# Sequence changes in a minibinder against an actinomycete thioesterase

The target is a thioesterase from Actinomycetes, or possibly one domain of it: MRRRVPFSDVDMHGHVHNGVYCSYAETAINEFLREEGLTERFDPRADAHGVVYHVKRIELDYEGSAGFDDVLDLAAAVHRVGNSSLTFSVAVTRAEDGAPVARAEVVWVCVDPGKGRPRPLPEPTRKALAAVRGPERPAETEAPRRRNEER

The starting design is a minibinder of 88 residues: DERVPPRPFFFRVRIDGDTWTLELSSDGRLVVTRNGEVILDASDVEIYRNSNGNLYIRFEDGEVYTIPSSDSDVPPLLFDNVAFFIRQ

The predicted pose of the binder on its target:
């Protein structure tokens, strides 16, 4: 998805506050799920099959800066589907030239709402994730097709 | 104010040549490192939601970190981002 940087996201020097990129990662993941028709499977107010998801781990690498009114390309993908966990990869790039800005890896854990213990992903959700997941592992060492070529 | 139970959470950020980590344990221990050096190691931290819906972290010694950021020795980057993800 694309997002224009608003005033509220920048500091007094016109650069995006370093703390905003976790919010961009969440936005990218939510937009990915919406575009794939998966939001209800993760919404506790809808049919989440009796489980909830918590963020367990975030890894964030800053690779460049962005400023007010820059247009950012926020791209999320399913990186790994574990037994009780789900890993998203997120790339934040400048839309104009594809320059890298940030990269994140976000791990959700599927838990029982009662005691909060890890629990296997519901089978319907696992099947849905398998259908939208790309090659088995789009690891950062493999060159994805979207390396500034055709869009 | 409503207490929010801590959930285990790990955050790593690499920025400007530094690697920062923050780990919150289910028993309320909060550890922050910078390049492997412990900057903060606090026991029994509590997380609260005030009537405005804002979160704050109360440390055992009574010090408070209000989210979004207040003045502290730890960069707001770590606490603001962590609170964003644990306020569920």
């Amino acid at each position: 998805m694309r997002r224009r940087v608003p005033f509220s996201d920048v500091d007094m020097h016109g650069h995006v506050h370093n703390g905003v990129y976790c919010s961009y990662a969440e936005t990218a993941i939510n937009e990915f799920l919406r575009e794939e028709g998966l939001t209800e499977r993760f919404d506790p107010r809808a049919d989440a099959h009796g489980v909830v998801y918590h963020v367990k781990r975030i890894e964030l690498d800053y690779e460049g800066s962005a400023g007010f009114d820059d247009v950012l390309d926020l791209a999320a993908a399913v990186h790994r589907v574990g037994n009780s966990s789900l890993t998203f990869s997120v790339a934040v790039t400048r839309a104009e030239d594809g320059a890298p800005v940030a990269r994140a890896e976000v791990v959700w854990v599927c838990v029982d709402p009662g005691k909060g213990r890890p629990r296997p992903l519901p089978e319907p959700t696992r099947k849905a994730l398998a259908a939208v997941r790309g090659p088995e592992r789009p690891a950062e060492t493999e060159a994805p097709r979207r390396r500034n070529e055709e869009r | 104010d409503e207490r929010v139970p801590p959930r285990p959470f790990f955050f790593r950020v690499r920025i400007d040549g530094d690697t920062w980590t923050l780990e919150l344990s289910s028993d309320g221990r909060l550890v922050v490192t910078r390049n492997g050096e412990v900057i903060l190691d606090a026991s029994d931290v509590e997380i609260y939601r005030n009537s405005n819906g804002n979160l704050y972290i109360r440390f055992e010694d009574g010090e408070v970190y209000t989210i979004p950021s207040s003045d502290s020795d730890v960069p707001p980057l770590l606490f603001d981002n962590v609170a964003f993800f644990i306020r569920q």

The site comprises a target strand, Y53 to Y62, and a neighbouring helical surface that includes N18, C22 and E26. The binder's first strand pairs with the target strand through backbone hydrogen bonds, while its C-terminal region meets the helix. All structures and binding outcomes here come from a structure prediction model, and none is an experimental measurement. Each step mutates the binder and is compared with the parent sequence, the best design up to that point.

## The paired strand and nearby loops

Step 1 combines R12N, N81A and F85L, and underperforms in silico. In the first strand, N12 keeps the backbone bonds to target I58 and L60 but, being neutral, loses arginine's salt bridges to target E59 and D61. The smaller loop residues A81 and L85 both lose contact with target C22. The pose shifts, and binder R14 loses its hold on target D61 and Y62. Any of these losses could contribute.

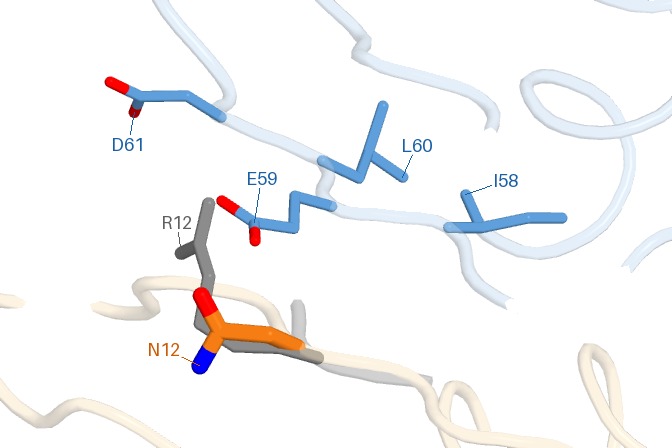
R12N is shown with the old side chain in gray, the new one in orange, and target I58, E59, L60 and D61 in blue. Here and below, any dashes link polar atoms that lie close in one sampled model; some don't hold up in repeat predictions, and the text doesn't count them.

In step 2, P8D, I67R and P76Y make computed binding go up, and all three are carried forward. Binder loop position 8 still only grazes the target, and strand positions 67 and 76 have no steady contact before or after. The binder settles differently: its N81 gains a backbone hydrogen bond to target N18, while its L77, F84 and F85 lose packing on target N18, E26 and V55, respectively. Replacing two prolines may relax the backbone, but the contacts offer no clear explanation.

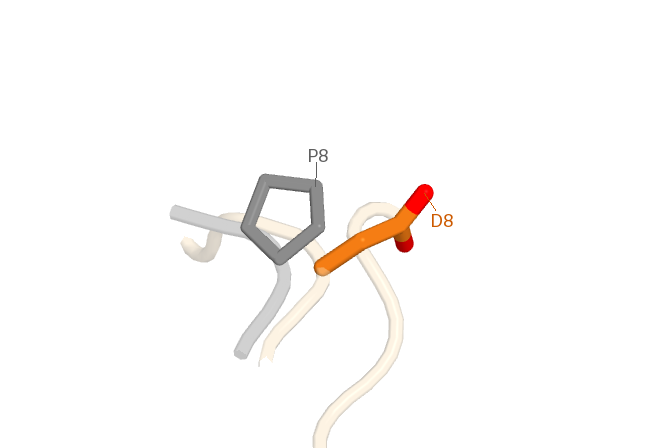
P8D is shown with no target residue near enough to draw.

Step 3, F10Y with F79A, ranks about level with the parent sequence, which is retained. Y10 preserves the first strand's backbone bonds to target K56 and I58 and still lies against target R57, so the added hydroxyl appears to change little. Binder position 79, in the eighth strand, has no steady contact in either form, and binder F11 picks up packing on target L60.

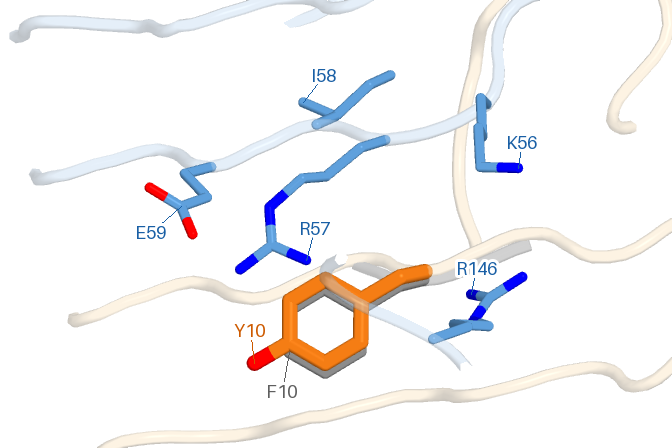
F10Y is shown with target K56, R57, I58, E59 and R146.

Step 4 pairs R7Y with F10Y and outperforms in silico, becoming the parent sequence. Binder loop residue 7 gives up its hydrogen bond and packing with target H54, Y10 keeps the contacts of phenylalanine, and the pose shifts. Comparison with step 3 points tentatively to R7Y, although neither mutation is tested alone, and lost contacts do not explain a gain.

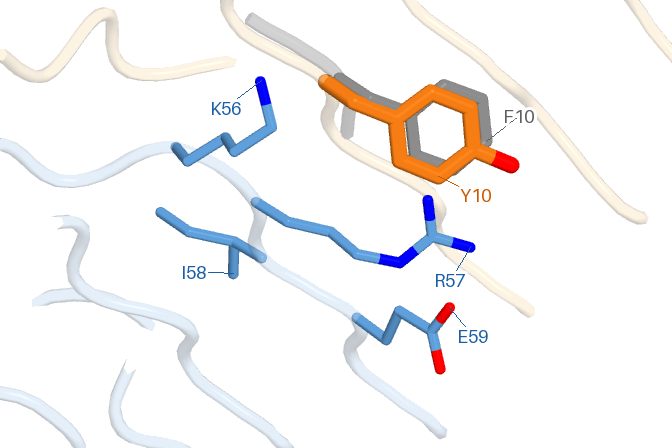
F10Y is shown beside target K56, R57, I58 and E59.

With V32I, P75G and D80A, the design in step 5 ranks lower. None of these positions, two in strands and one in a loop, touches the target steadily before or after. The cost may arise within the binder, for example from glycine's flexibility or the removal of a loop aspartate.

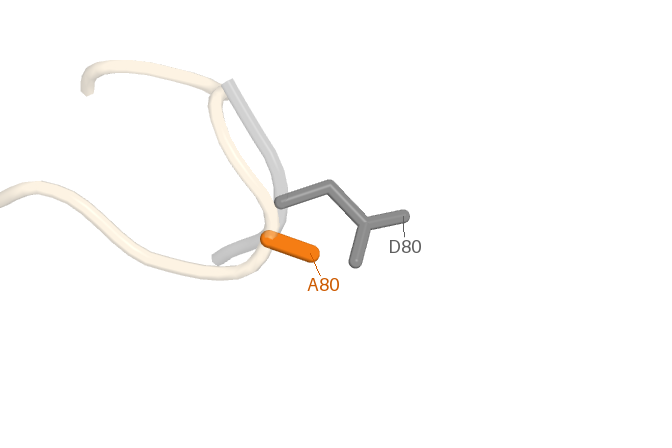
D80A is shown with no target residue within drawing range.

## Aromatic and charged side chains of the sheet

Step 6 introduces F11L, Y76F and A83F, and the design is less likely to bind, by the model. In the first strand, F11 spans target C22 and I58, whereas the smaller leucine reaches only I58. Binder Y76, which in this parent sequence rests against target H17, loses that contact as phenylalanine. In the ninth strand, F83 trades a backbone hydrogen bond to target N18 for packing on target H17, N18 and G19, which apparently does not offset the losses.

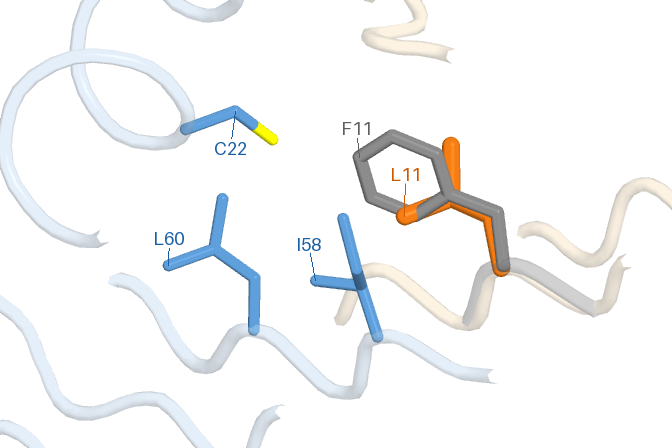
F11L is shown with target C22, I58 and L60.

Computed binding goes down sharply in step 7, which carries F9M, F11Y and Y76L.

Binder F9 sits against target V55 and I58, but the flexible methionine only brushes V55 and K56. Y11 keeps contact with target C22 and I58, though it brings a hydroxyl to a largely nonpolar patch. L76 loses target H17, and binder R14 loses its salt bridge to target D61. Poorer hydrophobic packing is a plausible part of the cost.

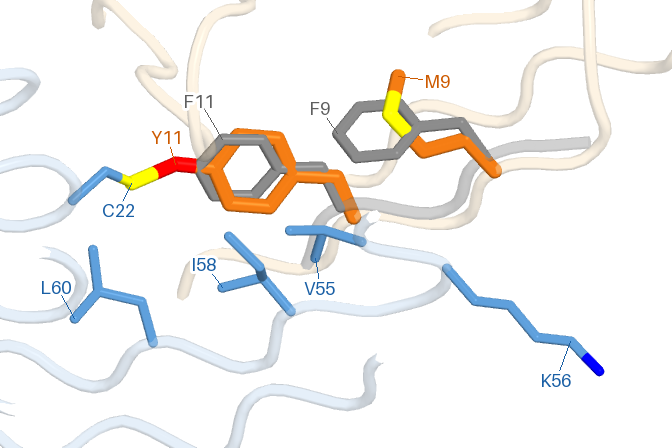
F11Y and F9M are shown with target C22, V55, K56, I58 and L60.

Step 8, E23R with D73S, leaves computed binding essentially unchanged and is not carried forward. These positions, in the binder's second and eighth strands, have no steady target contact in either form, which may be why the change in charge is tolerated.

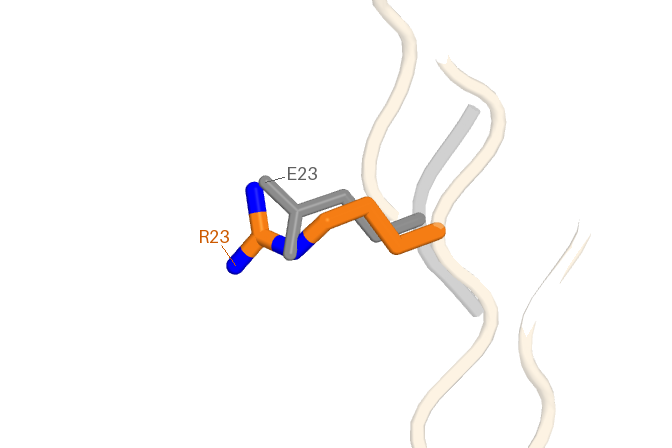
E23R is shown with no target residue close enough to include.

F9L, R12K and Y76F together rank far lower in step 9. L9 contacts target V55 and K56 but no longer I58, F76 again loses target H17, and the pose shifts. K12 maintains the strand pairing and packing on target E59, yet loses the salt bridges to target E59 and D61 and an additional hydrogen bond to the backbone of target L60. Positive charge alone thus seems unable to reproduce the contacts of arginine's broad guanidinium group.

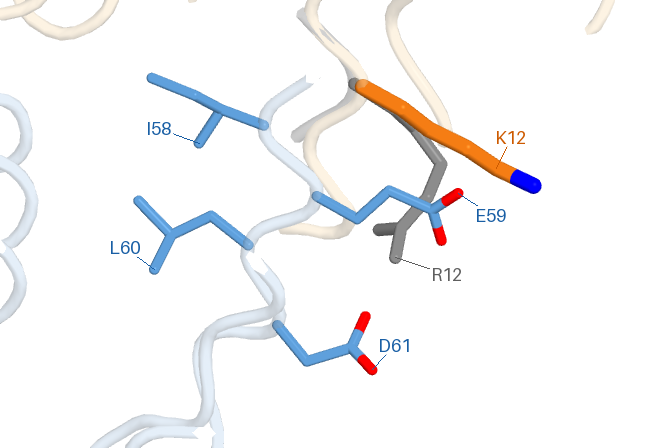
R12K is shown with target I58, E59, L60 and D61.

Step 10 makes D8V, R14N and Y76W, and underperforms in silico by a wide margin. In the first strand, R14 forms backbone bonds with target L60 and Y62, and both packs against target D61 and forms a salt bridge with it. The short, neutral asparagine retains only the bond to L60. W76 merely grazes target H17, while V8, like the aspartate, hardly meets target K56. Binder F11 gains packing on target L60, but a loosened end of the paired strand may matter more.

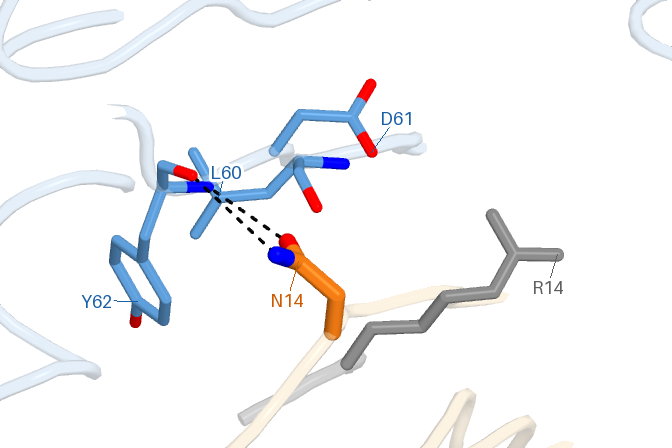
R14N is shown with target L60, D61 and Y62.

In step 11, F9W, Y10D and R67Q leave the design much less likely to bind, by the model. The binder cannot be placed reliably, so only the old contacts can be interpreted. Tryptophan may be too bulky against target V55 and I58, aspartate removes the ring beside target R57 and is a poor strand former, and glutamine replaces an arginine that by now rests on target V20.

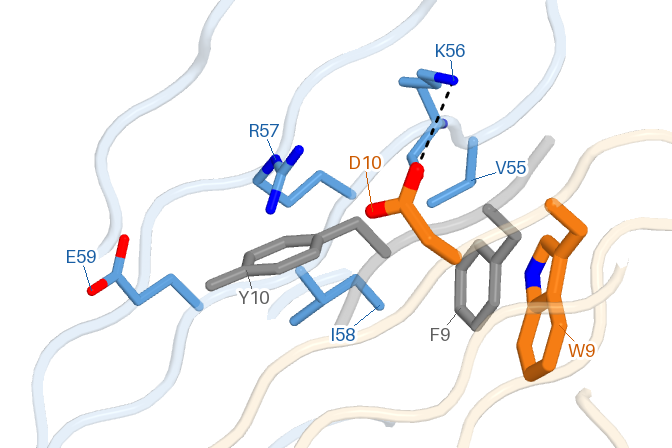
Y10D and F9W are shown with target V55, K56, R57, I58 and E59.

Step 12 places F11L, R12L and I15A in the first strand, and computed binding goes down steeply. L11 again misses target C22. L12 keeps its backbone bonds but cannot form salt bridges with target E59 and D61, and A15 still touches target Y62 with a smaller side chain. Pairing at position 12 survives in the shifted pose, suggesting that backbone bonds need support from well-matched side chains.

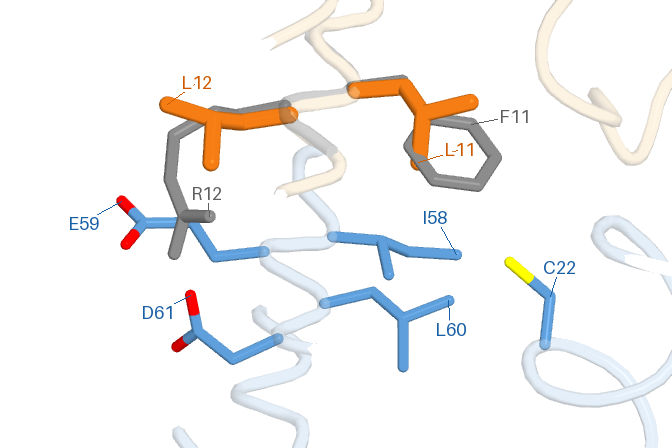
R12L and F11L are shown with target C22, I58, E59, L60 and D61.

## The C-terminal region and the middle of the paired strand

Step 13, F79A with D80A, ranks lower than the parent sequence. Neither position has a steady target contact before or after, yet the pose moves and binder F11 gains packing on target L60. Because F79A was tolerated in step 3, on an earlier parent sequence, D80A is the likelier cause, presumably through the binder's own conformation.

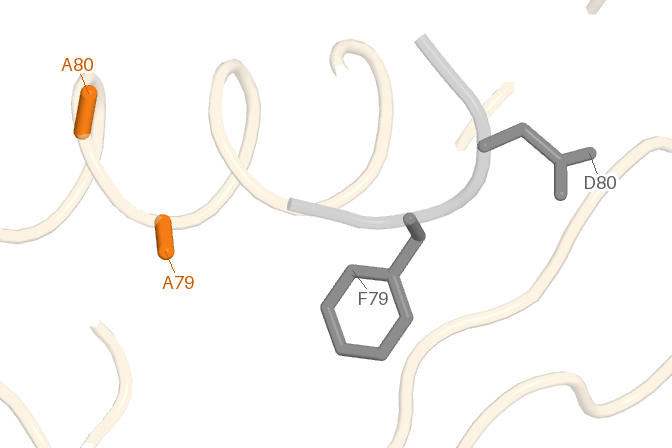
D80A and F79A are shown with the old binder laid onto the new pose and no target residue near enough to draw.

With F9A, R12F and V13A, step 14 underperforms heavily in silico, and no reliable arrangement of the complex emerges. The mutations remove the ring that covered target V55 and I58, put a nonpolar ring where arginine met target E59 and D61, and replace a strand-favoring valine that lightly touched target L60. Packing, charge pairing and strand stability may all suffer together.

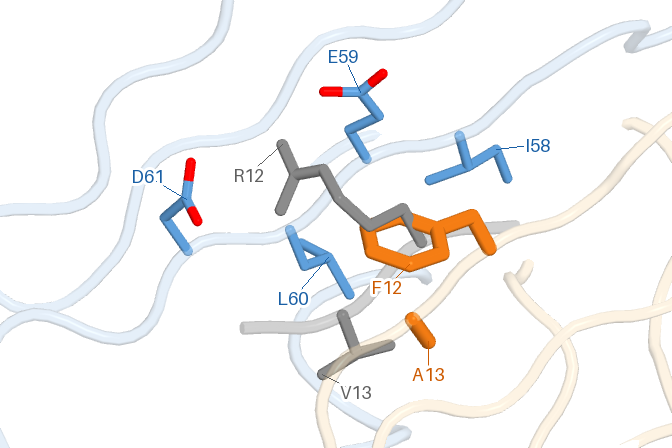
R12F and V13A are shown with target I58, E59, L60 and D61.

Step 15 combines D71S and D80A, and computed binding goes down. Both binder loop positions lack steady target contacts in either form, so the contacts explain neither the decline nor the accompanying shift in pose. The result does agree with steps 5 and 13, hinting that D80 helps to shape its loop.

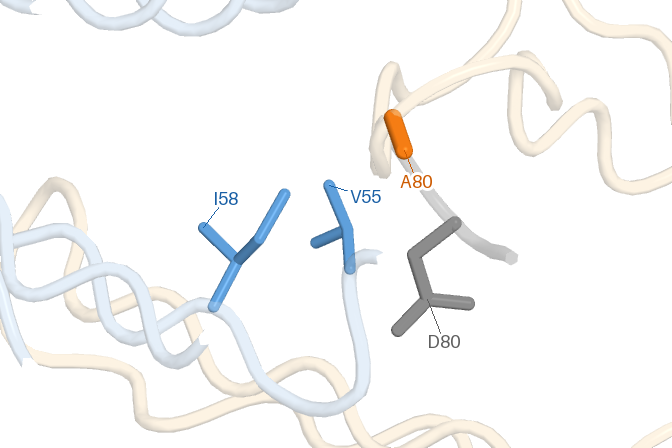
D80A is shown with target V55 and I58, with the old binder laid onto the new pose.

In step 16, A42V and F84E make the design less likely to bind, by the model. Neither position, in the fourth and ninth strands, holds a steady target contact in the parent sequence or the variant. The pose shifts and binder Y7 comes to rest on target H54. An indirect cost of exchanging a hydrophobic ring for a charge is possible, but the contacts do not establish it.

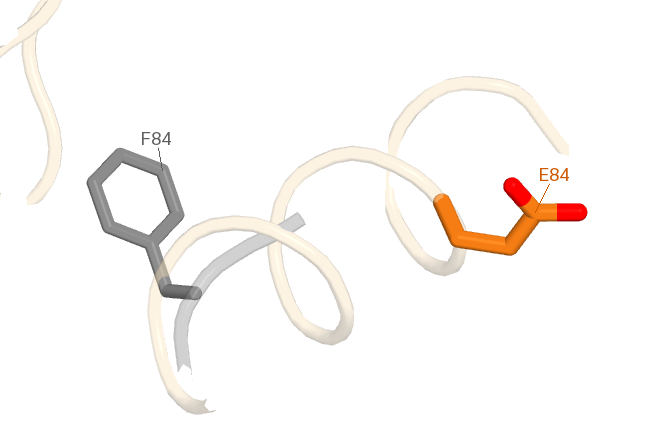
F84E is shown with the old binder laid onto the new pose and no target residue within drawing range.

## The interface as a whole

The best design is that of step 4, which carries R7Y, P8D, F10Y, I67R and P76Y and ranks far higher than the start: DERVPPYDFYFRVRIDGDTWTLELSSDGRLVVTRNGEVILDASDVEIYRNSNGNLYIRFEDGEVYTRPSSDSDVPYLLFDNVAFFIRQ

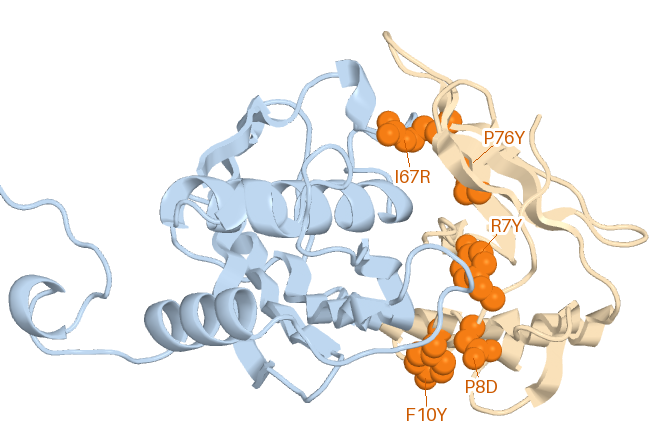
The whole final complex is shown with the target in pale blue, the binder in pale orange, and side chains that differ from the start as orange spheres.

The predictions favor a binder strand whose positions 10, 12 and 14 pair with the backbone of target K56, I58, L60 and Y62. In the confidently modelled final interface, binder F9 and F11 cover the nonpolar patch of target V55, I58 and C22, and binder I15 meets target Y62. An aromatic residue at 10 lies along target R57, and arginines at 12 and 14 engage the acidic target residues E59 and D61.

Around the helix, binder R67, Y76 and F85 rest on target V20, H17 and G19, respectively, and binder N81 and A83 make backbone hydrogen bonds to target N18. Binder R87 adds a salt bridge to target E26, and binder Q88 lies against target H54.

Since every step changes several residues, preferences at single positions remain inferences. With that limit, the predictions favor keeping phenylalanine at binder positions 9 and 11, arginine at 12 and 14, and tyrosine at 76, and avoiding even conservative replacements there. They also disfavor designs carrying D80A, although that position makes no steady contact with the target.